Antibody design against a fibrinogen C-terminal domain

The site on this fibrinogen C-terminal domain-containing protein from Neoheterodontei consisted mostly of loops, mixing aromatic rings, acidic side chains and glycines. An antibody Fv had to complement both oily and polar groups across that uneven surface. All structures and binding effects described here were computed, and none was measured.

Target: MTTDGGGWTVFQRRVNGSVDFYQVFSSYEHGFGSVRGEFWLGLKYIYAMTFNVQSELRIDLMAADGTMAYEVFPNFNLSASPSYTLHADSGHGTAGDSLQDSRGYPFSTYDREVNGFLCAKHDHGGWWYNGCTYANLNGQYQTPGTEIGIDSYGIYYSSFLQTNQALKETKLMFRRI

Starting Fv: VH: DVQLQESGPSLVKPSQTLSLTCSVTGDSIRRKFWSWIRKFPGNRLEYMGYVYSSNYKFYNPSLKSRISITRDTSKNQYYLDLNSVTTEDTATYYCANAHLEYWGQGTLVTVSA VL: DIVLTQSPATLSVTPGNSVSLSCRASQSVDQFLHWYQQKSHESPRLLIKYASTLDSGIPSRFSGSGSGTDFTLSINSVETEDFGMYFCQQVQQQPFTFGGGTKLEIK

Predicted complex (target, then binder):
């Protein structure tokens, strides 16, 4: 995999809401779900696989109507435990850059908030929350196209078409470049 | 780019309500925390509070009974109301995002008879 | 409330020299401390987040260090555009609080 210098390593998939992403920090560290369906690979594995390796992050999205978009972020890596701070350059693609306020921020879960805004509790997920986020890809899976209200914690990516509607599918992946 | 701009009166009489508007362009105010900060004469900064949603807001206890922060997502604006002002509320008022990366230019509000 | 004490209140420096600004918290804030710069007639500008992480677009001559109660902002080879006020802020717990500021001025 990493020795051939190619191929994507998928570390997150959402497709149907079969897996609960409202998980504690230790679960986000070690991974959860099933690689054949919905899953999170684990922060410690993402860190180890991108450590001292030039990598890029790719986000694939699907809206309720089947419209697809993607975004690629150069120079992707994480800081070491316990912060796992997100590092990536500005994105390019068709989805737009909705990581701009997550870059440089530690990973939060509801049992390990990194500041007094309590974003993980509010958005019901685990993410590099700031105050809070432009993208909530680990949020609660809702029926695709459901309008995301003011207090909603659904799956969204703000720069992508129909930012007020829950996404159908997400996939996050990285590769060595 | 995100831009914030304060608007409202520059002079308010004691005991009245100070009302300010923050207009946000270049981003939606949905699903973000939005703050009000003030800077007193003498360079003292005070974090006044934030609004996220109807269920998620914070007001500094020093202002709790006097402060209200609200928002209108259709106008992409959020608001500060500070009741029963005194001359000690004279300050430059700033709106900003949650982590204070983006600030408005500030508006000086003077409270005097 | 968590009190942040900044020292010195005023620091005079000749451009080209290096300086360090101190911020001390009344109780531990872990790494949840930010640094801001405010020049005359401008709004505050975020410099350092979480004690040591440079914000995007901030020159590398700025650096932050510390954790717990003692924090330092360092400016290597001060430039004329660096003169102004510097504030620290804790975001560990509500209410978020600021230090009293350090004025950096030309010697």

Numbering is sequential along each chain. Binder residues are marked VH or VL, and unmarked residues belong to the target. Each step was compared with the parent, the best design up to that point.

Step 1, VH Y52K / VL Y50F, was predicted to be advantageous and gave the new parent. The starting Fv had no reliable modelled placement. Now VH K52 in CDR-H2 formed a salt bridge with D123, and VL F50 in CDR-L2 lay against Y105 and P106. Both pairings made chemical sense, but their contributions could not be separated.

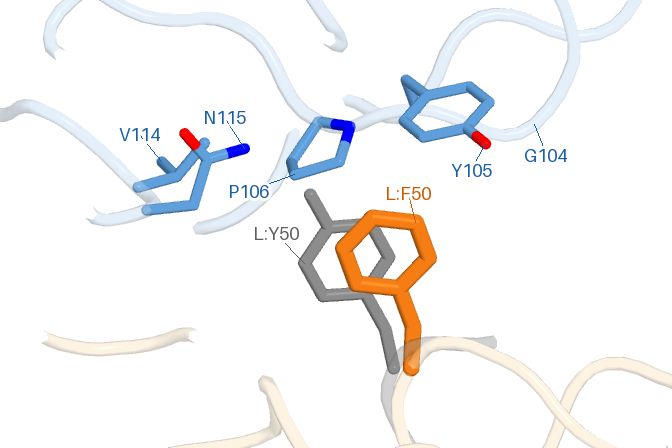
VL Y50F near target G104, Y105, P106, V114 and N115, with the old side chain gray, the new one orange and target residues blue. These views use one predicted model apiece and draw its polar contacts as dashes; some don't hold up in repeat predictions, and the text doesn't count them.

In step 2, VH D27N in CDR-H1 was predicted to be advantageous and was kept. The amide still rested on Y134 but lacked the aspartate's hydrogen bond to it. Nearby, hydrogen bonds appeared from the VH S28 backbone to Y134, VH R30 to N164, and VH K32 to the N130 backbone, which VH H99 released. Removing the charge may have helped the loop settle.

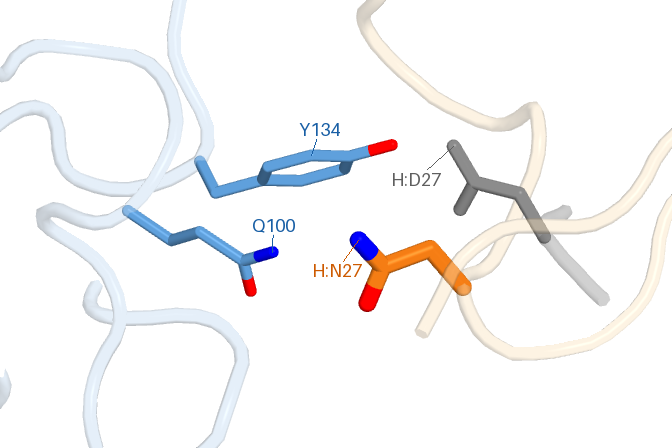
VH D27N with target Q100 and Y134.

Step 3 combined VH K52Y / VH Y56N / VL Q92L and was predicted to be damaging, so the parent stayed. VH Y52 gave up the D123 salt bridge to contact H122 and I150. VH N56 hydrogen-bonded to H122 where the tyrosine had covered H122 and D151, while VL 92 in CDR-L3 only grazed N115 and G116 either way. The lost charge pair was a plausible cause, though it was not isolated.

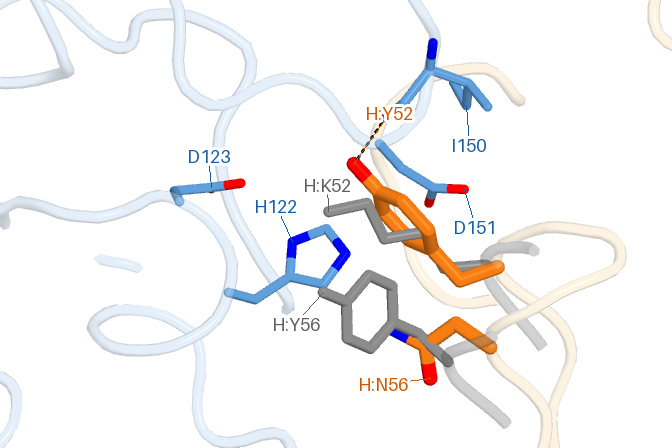
VH K52Y / VH Y56N with target H122, D123, I150 and D151.

VH H99N, in step 4, was predicted to be advantageous and was carried forward. This CDR-H3 histidine had touched Y105, F117 and N130 and hydrogen-bonded to N115. Asparagine kept Y105 and hydrogen-bonded to N130 instead, while VL F50 reached V114. A compact amide apparently suited this space better than a ring.

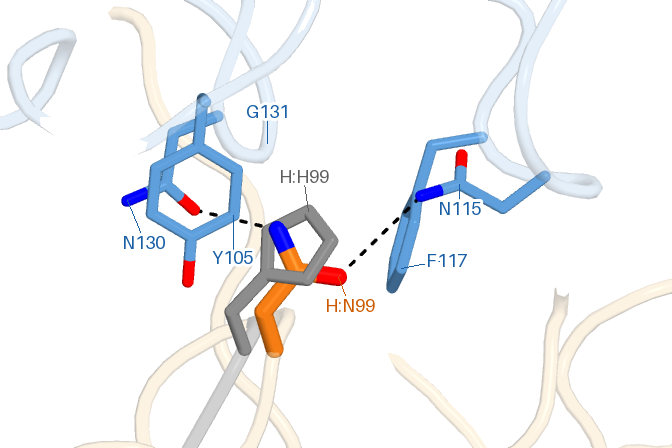
VH H99N with target Y105, N115, F117, N130 and G131.

Step 5 was the reversion VH N27D, which was predicted to be damaging and was dropped. Aspartate regained its hydrogen bond to Y134, but VH K32 lost T133, VH F33 lost H122 and VL F50 lost V114. As in step 2, that bond apparently did not make up for carrying a negative charge here.

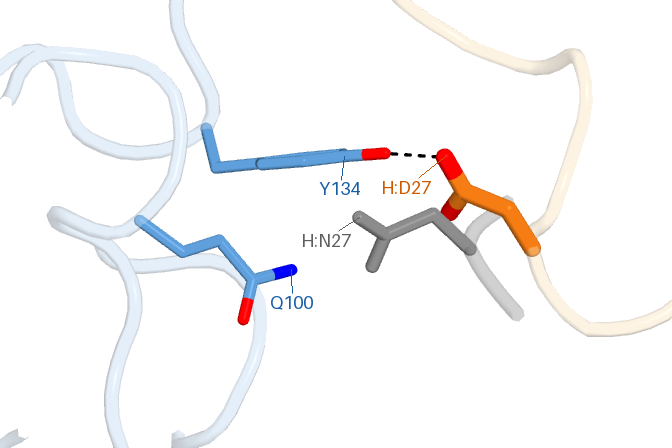
VH N27D with target Q100 and Y134.

For step 6, VH S28V was predicted to be severely damaging and was discarded. The serine's backbone had hydrogen-bonded to Y134, whereas valine made no lasting contact. The binder shifted, and VH R30 and VH R31 lost their bonds to the I148 backbone. Valine offers the same backbone groups, so its branched side chain probably acted indirectly, by disturbing CDR-H1.

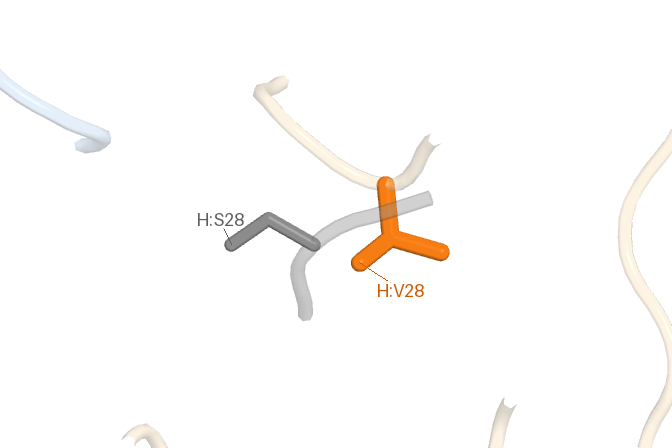
VH S28V, with the old binder laid onto the new pose and no target residue near enough to draw.

Step 7 introduced VH R30P, predicted to be strongly damaging and not retained. Arginine had touched I150 and hydrogen-bonded to N164 and the I148 backbone. Proline held none of these, and VH N27 and VH S28 both let go of Y134. Its restricted backbone and missing amide hydrogen may have distorted the loop.

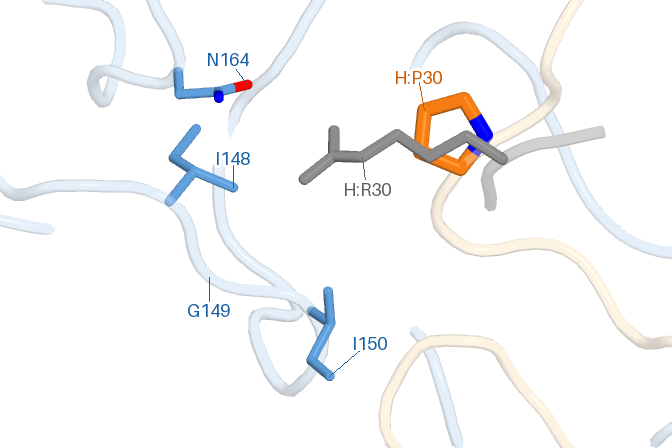
VH R30P with target I148, G149, I150 and N164.

In step 8, VL Q94M was predicted to be tolerated, with no real change, and the parent remained. This CDR-L3 position exchanged a hydrogen bond to the G116 backbone for packing against G116 and F117, while some neighbouring VL contacts lapsed. The gains and losses seemed to cancel.

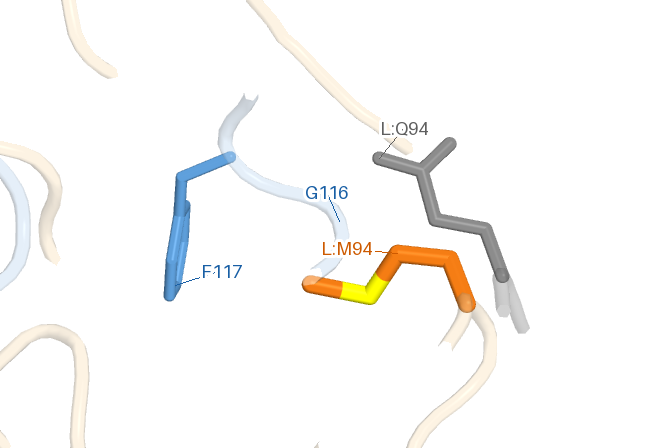
VL Q94M with target G116 and F117.

VH Y56N, tried alone in step 9, was predicted to be advantageous and joined the parent. Asparagine only brushed H122 and D151, where tyrosine had packed, and VH N55 lost its hydrogen bond to D151. These contacts did not explain the gain. The result did suggest that the harm in step 3 came from VH K52Y or VL Q92L.

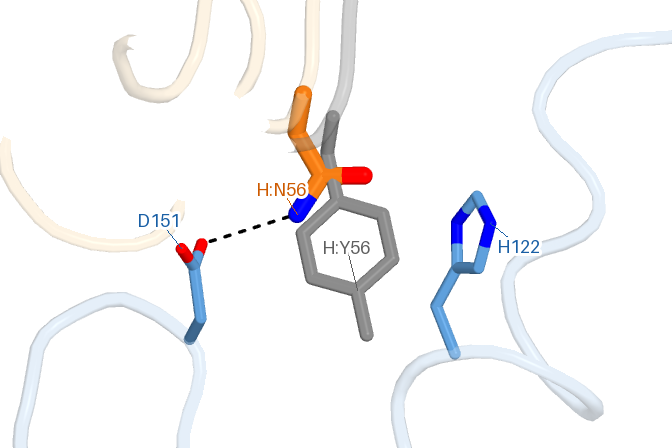
VH Y56N with target H122 and D151.

Step 10 lengthened a side chain with VH N99Q, which was predicted to be damaging and was set aside. Glutamine touched Y105, N130 and also F117, but lost the hydrogen bond to N130. As with histidine, reaching F117 seemed less useful than having a short, well-placed amide.

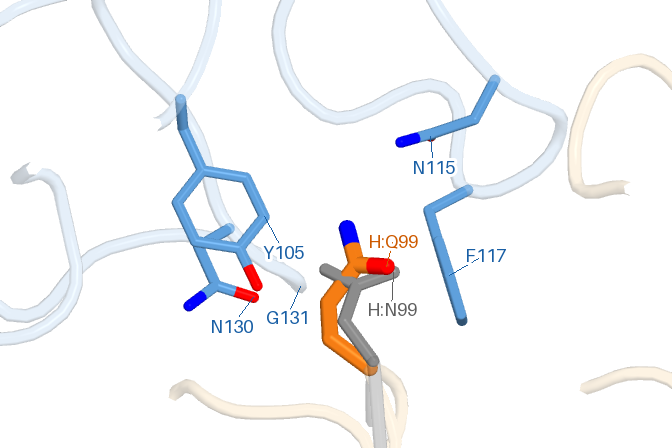
VH N99Q with target Y105, N115, F117, N130 and G131.

At step 11, VH F33A in CDR-H1 was predicted to be advantageous and was adopted. Alanine preserved the contacts with F117 and G131, including a hydrogen bond between backbones, but gave up C132. VH K52 now lay against C132, and VH N56 bonded to the F117 backbone. Removing the ring probably made room for CDR-H2.

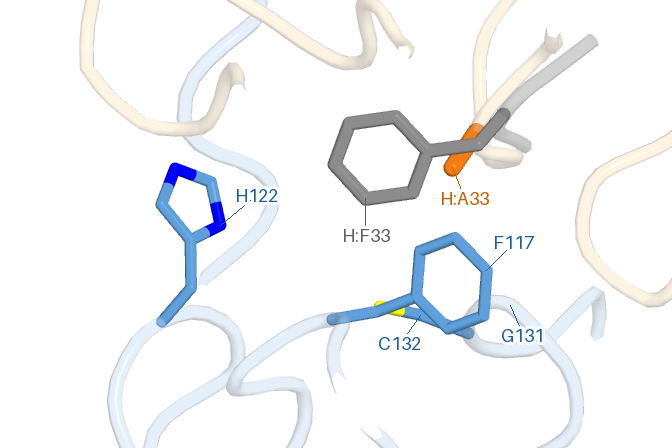
VH F33A with target F117, H122, G131 and C132.

Step 12, VH R30H, was predicted to be tolerated but brought no gain, so arginine stayed. Histidine rested on I150 without the hydrogen bonds to N164 and the I148 backbone. Those bonds therefore looked dispensable, pointing to proline's backbone constraints as the trouble in step 7.

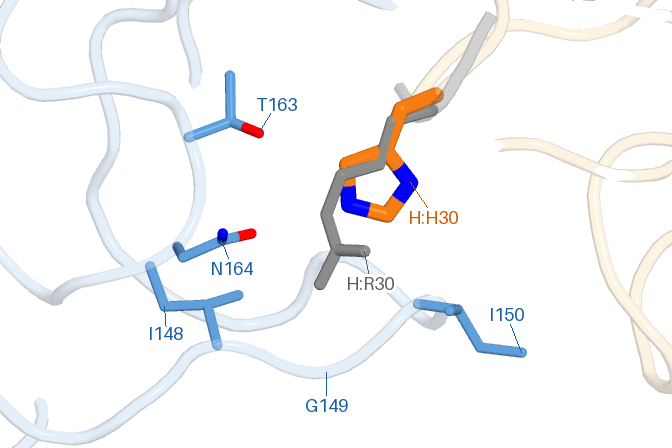
VH R30H with target I148, G149, I150, T163 and N164.

In step 13, VH S54P / VH K57I / VL F32Y was predicted to be advantageous and produced a new parent. In CDR-H2, VH P54 met I150 where serine had made no stable contact, and VH 57 remained unengaged. VL Y32 in CDR-L1 touched V114 as phenylalanine had. VH K52 and framework VH R71 gained hydrogen bonds to the D151 and I150 backbones, respectively. Proline may have steadied the loop, but no substitution was tested separately.

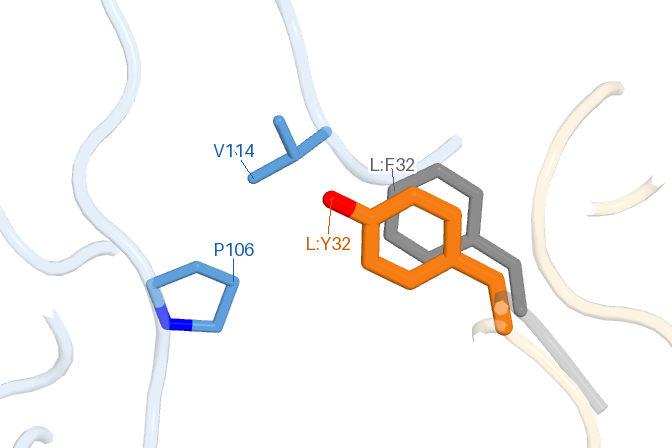
VL F32Y with target P106 and V114.

Step 14 made VH Y50L, which was predicted to be heavily damaging and was rejected. This CDR-H2 tyrosine had both packed against F117 and hydrogen-bonded to its backbone, and leucine could only pack. VH A33 and VH N56 also lost hold of F117, suggesting that the tyrosine organized its neighbours.

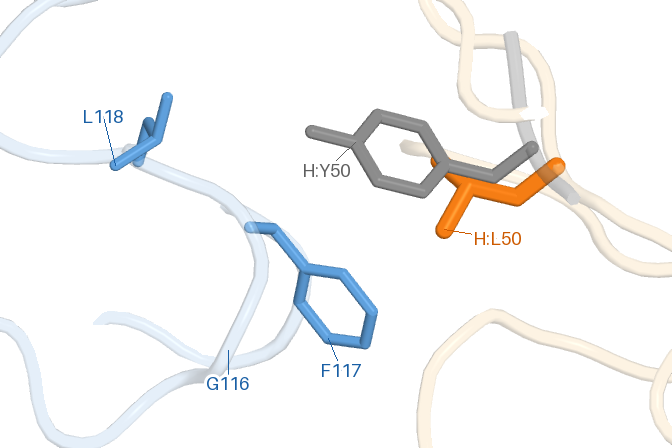
VH Y50L with target G116, F117 and L118.

The best design was that of step 13, predicted to be far better than the start and to have a confidently modelled interface. It carried VH D27N/F33A/Y52K/S54P/Y56N/K57I/H99N and VL F32Y/Y50F.

Final Fv: VH: DVQLQESGPSLVKPSQTLSLTCSVTGNSIRRKAWSWIRKFPGNRLEYMGYVKSPNNIFYNPSLKSRISITRDTSKNQYYLDLNSVTTEDTATYYCANANLEYWGQGTLVTVSA VL: DIVLTQSPATLSVTPGNSVSLSCRASQSVDQYLHWYQQKSHESPRLLIKFASTLDSGIPSRFSGSGSGTDFTLSINSVETEDFGMYFCQQVQQQPFTFGGGTKLEIK

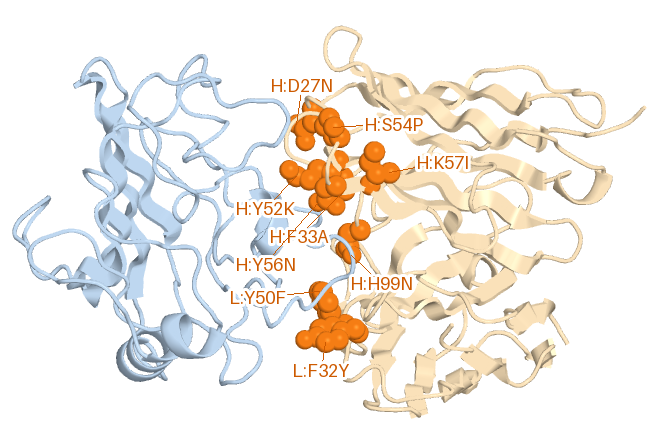
The final complex, with the target pale blue, the binder pale orange and side chains that differ from the start as orange spheres.

Overall, the predictions favored surrounding F117 and G131 with a hydrogen-bonding tyrosine at VH 50, a small residue at VH 33, and VH A98 and VL F96. Lysines at VH 32 and VH 52 paired with D101 and D123, while VH R31 bonded to S152, T163 and N164. Aromatic rings at VL 32 and VL 50 covered V114, Y105 and P106, and VH P54 met I150. Short, neutral amides were preferred at VH 27, VH 56 and VH 99, whereas VH 30 and VL 94 allowed some variation. The predictions argued against aspartate at VH 27, valine at VH 28, proline at VH 30, leucine at VH 50, and bulkier side chains at VH 33 and VH 99.